Side-chain changes in a nanobody directed at Rhodospirillales CyaY

The site considered here on the iron donor protein CyaY from Rhodospirillales poses a mixed chemical problem. Nonpolar helical side chains lie beside loops bearing charges and exposed backbone, so a binder must cover a greasy surface while replacing the hydrogen bonds that the loops would otherwise make with water.

The target sequence is: MAQDDTDFRNRAEHCLAFWLDVFEESEGFDELELIDGVLQAETEDGRTFVLNRHNPLRQVWLSSPVSGAHHYAFDGERDGWFSTRGGEAMTARLVADLAAVGIEVGENV

The starting nanobody, of 115 residues, is: QLQLVESGGGLVQAGGSMRLSCAASRNLDNIDVGWHRQAPGKQRELVAKIILIVAKYADSVKGRFTISRDNTKNTVYLQMNSLKVEDTAVYYCAAKSLDSGNDYWGQGTQVTVSS

Here is the predicted structure of the unmutated complex.
């Protein structure tokens, strides 16, 4: 059904917009853009985070300069995005990796 | 579904301390947590919250209250020191999913501060 794809797209767009806002409030990125389901954030020292919508698998994918590639699916029971390979919350991974590059988030929300 | 159950409330003398606990039915890694309170005849107001890793407080409780969480126990705490009669209220544990925006509330626990 088209409803499952619509639900996924809405949730994924919310996810990317949320992290765009968090990154914009942070003071550590030289380049930050969200275009067509791809959020790209480059730190001042040239490292790049990418968070993108992956429509075929209904996932959000993270490419982290700290921890590498991660794939997240929305879990209705846990009400959020969780790793397909061990159940870690996407939020937990992002917060940890941002801290590892010296970026603290949550100051202005 | 996320269920929240508060405990630790009761009667305390002004100037005293009390710790509230909020047990969650599951992991809170993707969840912002907080405490609200409602005094008789007043609107519910925010007391403290943790957004991602940052704690924020209402001006009326800064320096006296501390919010914390223990993710290994799926528990949120509110340490309340130097209590005032004005702190008398029902205290509610609150949570919000960062990923969906859904809100979750506990049933509340009464805190009564006597002079």
């Amino acid at each position: 059904m088209a409803q499952d794809d619509t639900d996924f797209r809405n949730r994924a767009e919310h996810c990317l917009a949320f992290w765009l806002d968090v990154f914009e409030e942070s003071e550590g990125f030289d380049e930050l853009e969200l275009i067509d389901g791809v959020l790209q954030a480059e730190t001042e020292d040239g490292r790049t985070f990418v968070l993108n919508r992956h429509n075929p698998l209904r996932q959000v994918w993270l490419s982290s300069p700290v921890s590498g590639a991660h794939h997240y699916a929305f879990d209705g029971e846990r009400d959020g995005w969780f790793s397909t390979r061990g159940g870690e919350a996407m939020t937990a991974r992002l917060v940890a990796d941002l801290a590892a590059v010296g970026i603290e988030v949550g100051e202005n929300v | 579904q996320l269920q929240l159950v508060e405990s630790g409330g009761g009667l305390v003398q002004a100037g005293g301390s009390m710790r509230l606990s909020c047990a969650a039915s599951r992991n809170l890694d993707n969840i912002d947590v907080g405490w609200h309170r409602q005094a008789p005849g007043k609107q519910r107001e925010l007391v403290a919250k943790i957004i991602l890793i940052v704690a924020k407080y209402a001006d009326s409780v800064k320096g006296r209250f501390t919010i914390s969480r223990d993710n290994t126990k799926n528990t949120v705490y509110l340490q309340m020191n130097s209590l005032k009669v004005e702190d008398t209220a029902v205290y509610y544990c609150a949570a919000k999913s960062l990923d969906s925006g859904n809100d979750y509330w506990g049933q509340g626990t009464q805190v009564t501060v006597s002079s």

Numbering is sequential along each chain rather than by an antibody scheme. All structures, and all gains or losses in binding, are computational estimates rather than measurements. Each design is compared with the baseline, the best design up to that point, and all changes are in the binder.

The I51→L, D99→N variant is predicted to be a far worse binder than the starting nanobody. Originally, I51 in CDR2 rests on target V109, while D99 in CDR3 lies against target G80 and W81 and hydrogen-bonds to the W81 backbone. The variant cannot be placed reliably, and neither change can be singled out, conservative as both appear.

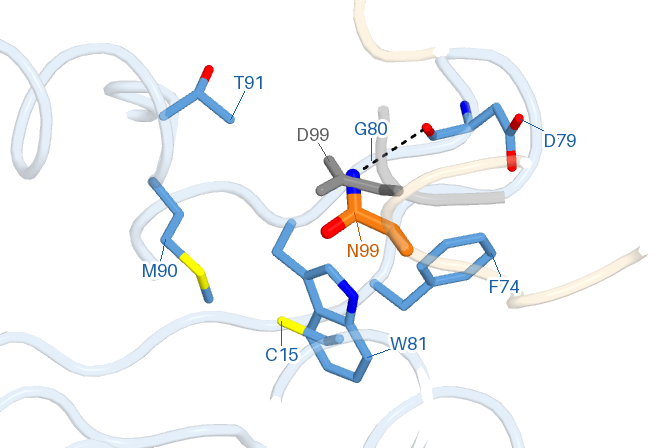
D99→N is shown near target G80 and W81, with the old side chain gray, the new one orange and target residues blue. In every panel, a dashed line is a polar contact in that particular model; the description keeps to bonds found in a majority of the models.

Applied together, L98→I and N102→D are predicted to be highly detrimental. In the baseline CDR3, L98 touches target F18 and T91, and N102 hydrogen-bonds to target D79. No dependable complex emerges, but aspartate would replace a hydrogen-bond donor with a negative charge beside a carboxylate, a plausible source of repulsion.

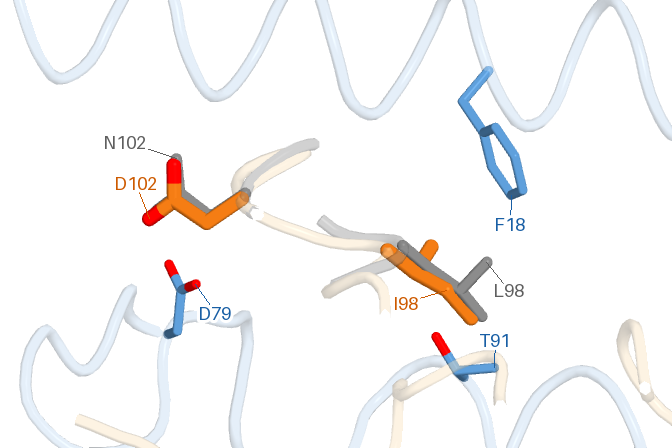
L98→I and N102→D are overlaid on the baseline pose with target F18, D79 and T91.

The binder is next modified through S97→A and L98→F, and its predicted affinity falls sharply. Alanine lacks the hydroxyl with which S97 in CDR3 can bond to the backbone of target D79, and phenylalanine may be too bulky beside target F18 and T91. With the binding geometry unresolved, both explanations remain inferences.

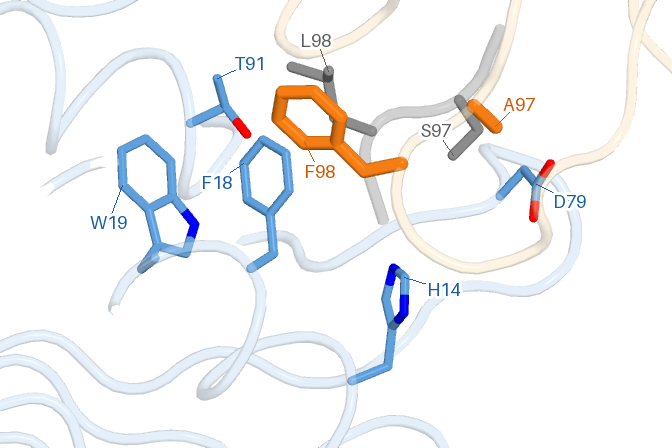
S97→A and L98→F are overlaid on the baseline pose near target F18, D79 and T91.

The L52→H and D99→S changes seem to hurt modelled binding badly, leaving no credible arrangement. L52 in CDR2 ordinarily sits against target V22, V105 and G106, a nonpolar patch that probably suits histidine less well. Serine may also be too short to reproduce the contacts of D99 with target G80 and W81.

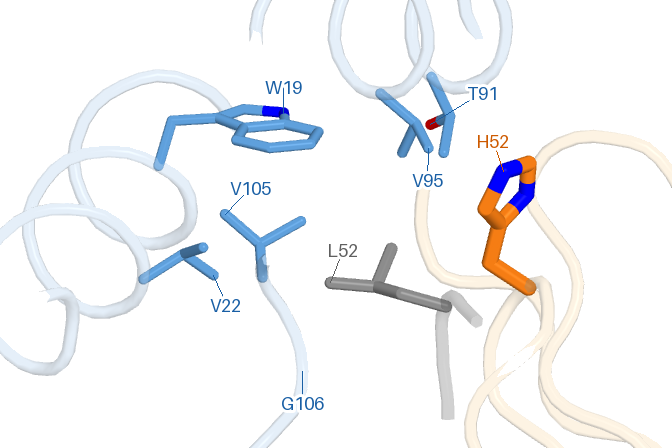
L52→H is overlaid on the baseline pose among target V22, V105 and G106.

R26→Y and N102→E, when placed in the baseline, shift predicted binding very unfavorably. R26 in CDR1 lies along target R78 and bonds to its backbone, but the variant's contacts cannot be assigned. Glutamate at binder position 102 would again bring an acid toward target D79. The starting nanobody remains the baseline.

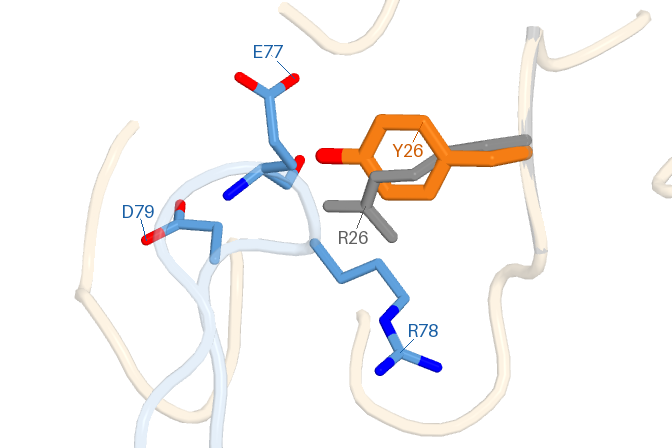
R26→Y is overlaid on the baseline pose beside target E77, R78 and D79.

Against the baseline, the R26→Y, L98→I variant wins on predicted affinity. Y26 still lies against target R78, perhaps more comfortably than a like-charged arginine, and its hydrogen bond moves to the backbone of target E77. I98 keeps target F18 but loses T91, while binder D29 gains contact with target A92. Neither change is isolated, and both are carried forward. Each previously appeared alongside an acid at binder position 102, which suggests that the acids drove those losses.

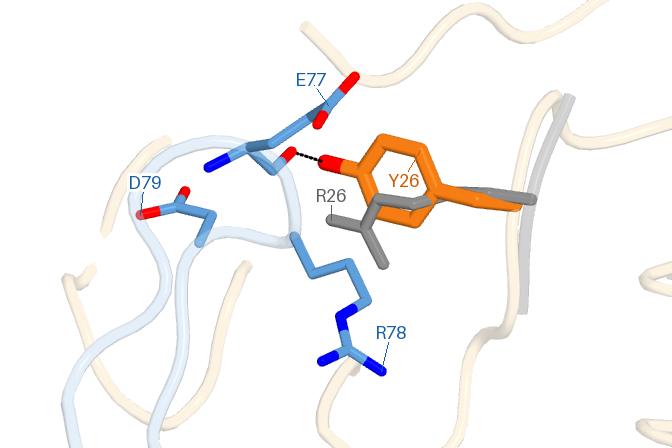
R26→Y is shown with target E77, R78 and D79.

The K56→Y, D99→L variant is computed to be a much poorer binder than the new baseline, with no trustworthy placement. In this baseline, K56 in CDR2 bonds to the backbone of target V109. Tyrosine may not reproduce that bond, and a leucine side chain cannot replace that of D99 as a partner for the target W81 backbone.

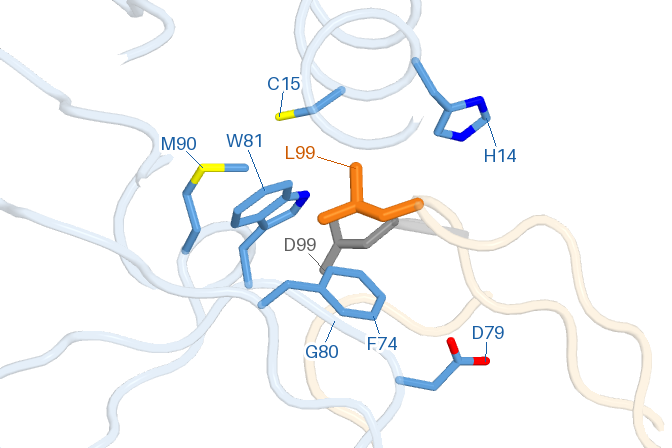
D99→L is overlaid on the baseline pose near target F74, G80 and W81.

Applied to this binder, V54→M and I98→Y are predicted to be severely detrimental. V54 in CDR2 contacts target G106 and E107, and I98 contacts target F18. Both replacements are longer and could crowd these surfaces, although the modelled complex is too uncertain to show this.

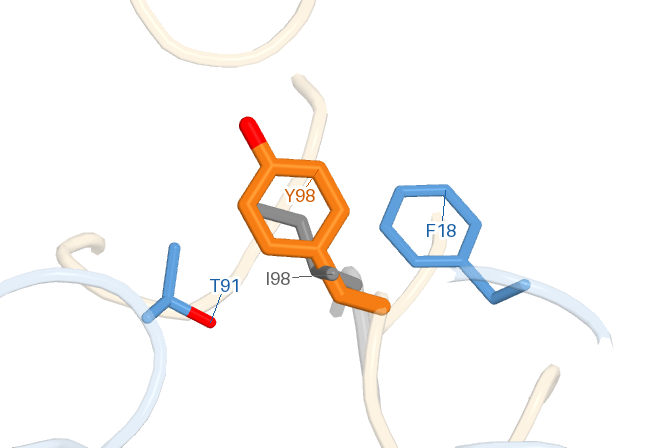
I98→Y is shown beside target F18 and T91.

With N30→L and D99→S, the binder's expected affinity drops steeply and its position becomes ill defined. N30 in CDR1 normally bonds to the backbone of target R78 and D79 and leans on F82. Leucine offers similar size without the amide, so this pair may loosen the hold of CDR1 and CDR3 on the same stretch of target.

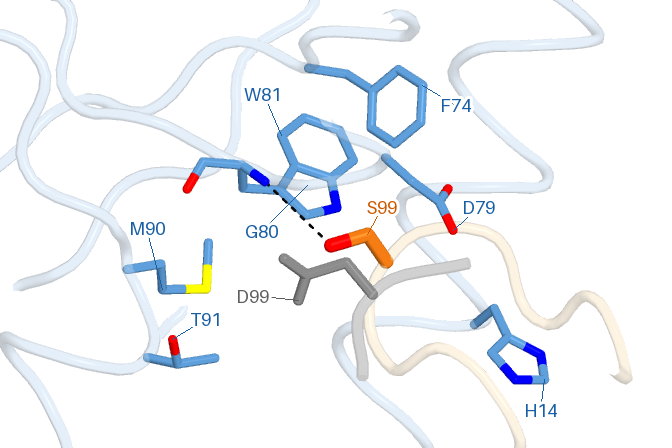
D99→S is shown near target D79, G80 and W81.

The I31→Y and I53→V changes seem to help predicted binding. I31 in CDR1 has no persistent target contact, whereas Y31 hydrogen-bonds to the backbone of target R78. In CDR2, I53 rests on target E104, while the smaller V53 only grazes target V95 and V105. The added bond is an appealing explanation, but the two contributions cannot be separated. Both changes join the baseline.

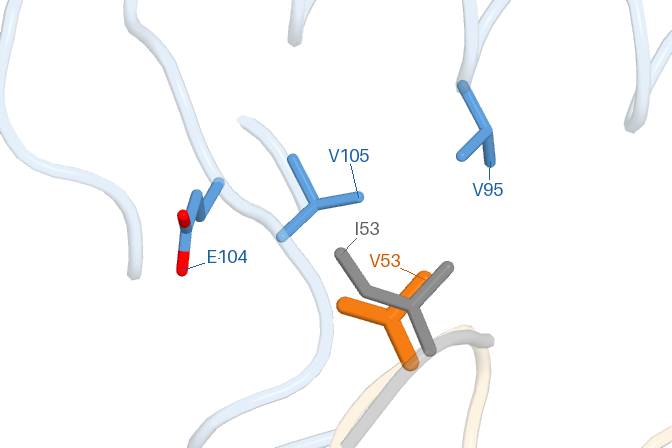
I53→V is shown with target V95, E104 and V105.

V53→A and Y104→S, introduced into this baseline, shift computed binding unfavorably. A53 merely brushes target V95, E104 and V105. In CDR3, S104 loses the hydrogen bond that Y104 makes to target D79, presumably because its hydroxyl cannot reach as far. Binder I98 gains contact with target T91, without offsetting the loss.

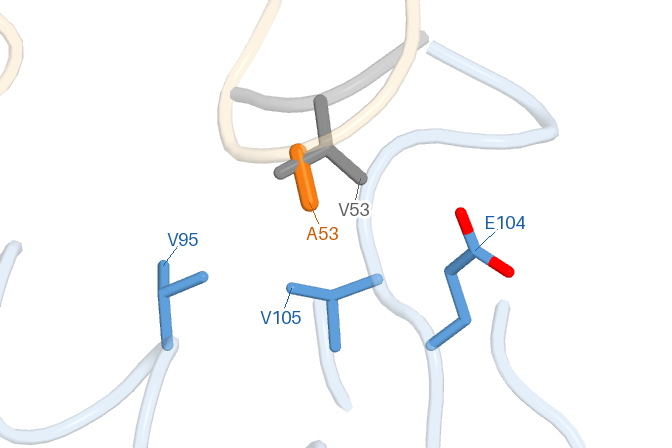
V53→A is shown with target V95, E104 and V105.

Compared with the baseline, the D99→L, N102→H variant loses heavily on predicted affinity. Leucine removes the polar group with which D99 can engage the backbone of target W81, and the histidine ring may not present a donor to target D79 where the amide of N102 does. No reliable complex is available to confirm either idea.

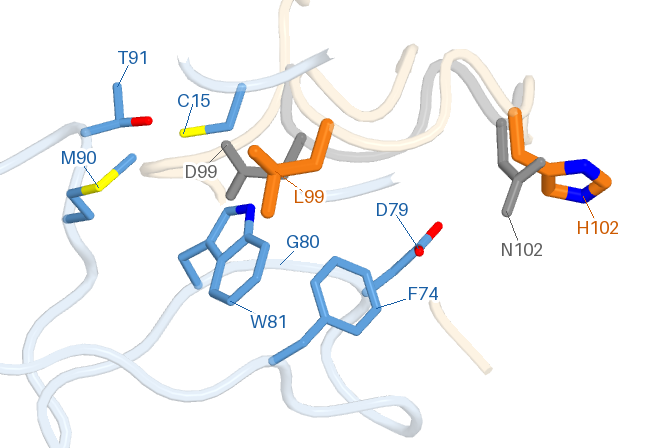
D99→L and N102→H are overlaid on the baseline pose near target D79, G80 and W81.

The V53→L, Y104→F variant is modelled as a worse binder than the baseline. L53 makes fuller contact with target V95 than valine does, but F104, lacking the hydroxyl, only skims target D79. This design gives up the same hydrogen bond as the one carrying Y104→S, which suggests that the bond matters, although binder position 53 also changes in each.

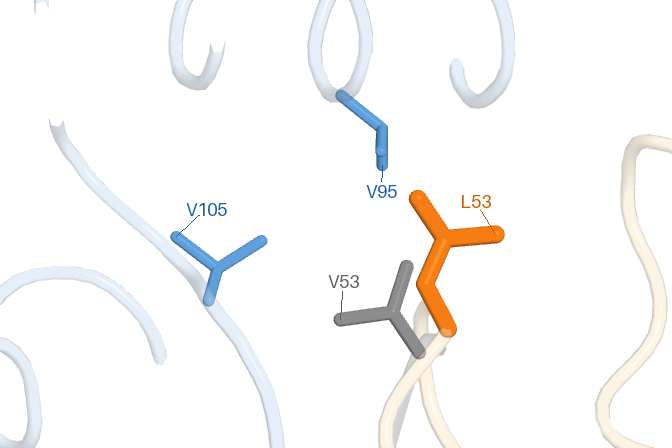
V53→L is shown with target V95 and V105.

Applied together, L52→Y and I98→H are expected to be very damaging to binding. In the baseline, L52 lies against target V22, V105 and G106, and I98 against target F18. Both changes put a flat, partly polar ring in place of a branched aliphatic group, probably a poor match for these nonpolar surfaces, though the variant's own contacts remain undetermined.

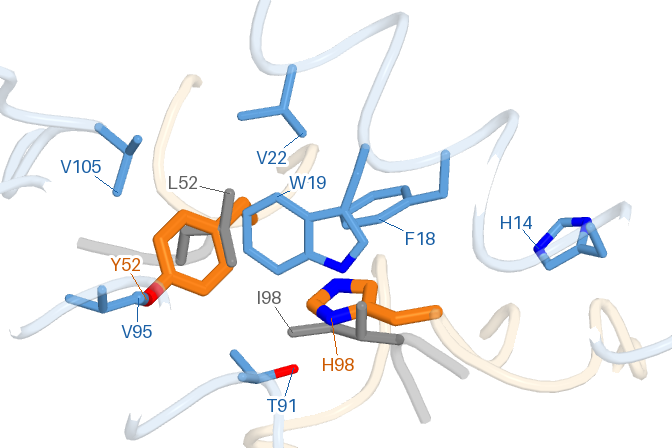
L52→Y and I98→H are shown near target F18, V22 and V105.

When the binder is modified through V53→F and D99→N, its computed affinity falls far below the baseline, and it settles into no convincing position. Phenylalanine may overfill the space beside target V95 and V105. Asparagine keeps the shape of D99 but not its charge, and since both designs containing it fare badly, the carboxylate itself may be important near target G80 and W81.

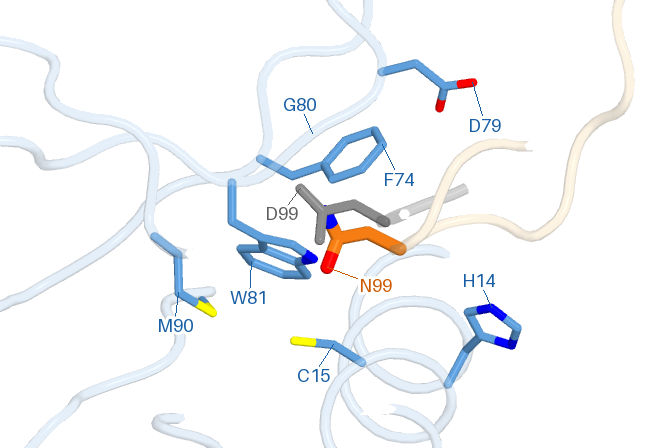
D99→N is shown near target F74, G80 and W81.

The I98→L and N102→S changes seem to hurt predicted binding severely, and the complex is left unresolved. Leucine at binder position 98 is accommodated against target F18 and T91 in the starting nanobody, so suspicion falls more on serine, which may be too short to keep the hydrogen bond from N102 to target D79. The baseline is retained.

The best design overall carries R26→Y, I31→Y, I53→V and L98→I. It is predicted to bind far better than the starting nanobody, with moderate confidence in the modelled interface.

Its sequence is: QLQLVESGGGLVQAGGSMRLSCAASYNLDNYDVGWHRQAPGKQRELVAKIILVVAKYADSVKGRFTISRDNTKNTVYLQMNSLKVEDTAVYYCAAKSIDSGNDYWGQGTQVTVSS

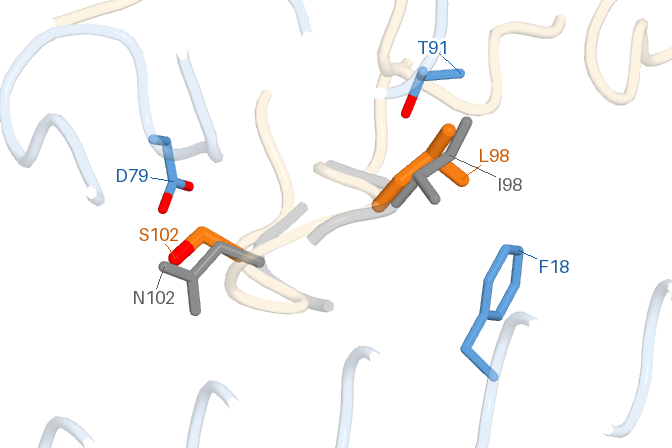
I98→L and N102→S are overlaid on the baseline pose with target F18, D79 and T91.



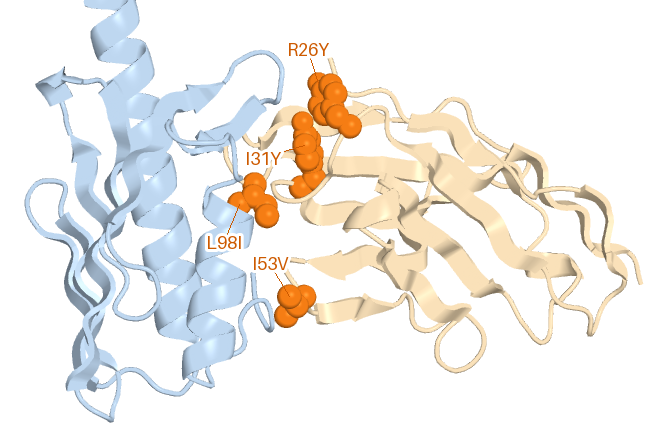
The whole final complex is shown with the target pale blue, the binder pale orange and the side chains that differ from the start as orange spheres.

The predictions favor a binder that surrounds the target stretch from E77 to F82 with hydrogen-bonding groups. In CDR3, S100, N102 and Y104 bond to target D79, S97 bonds to its backbone, and D99 engages the backbone of target W81. In CDR1, Y26, N30 and Y31 bond along the backbone of target E77 to D79. On the nonpolar surface, the favored side chains are aliphatic and modest in size: I98 against target F18, L52 against target V22 and V105, I51 against target V109, and valines at binder positions 53 and 54.

Because the changes come in pairs, preferences at single positions are inferred. With that limit, the predictions argue against replacing binder D99, placing an acid at binder position 102, losing the reach or the hydroxyl of Y104, and putting aromatic rings at binder positions 52 and 98.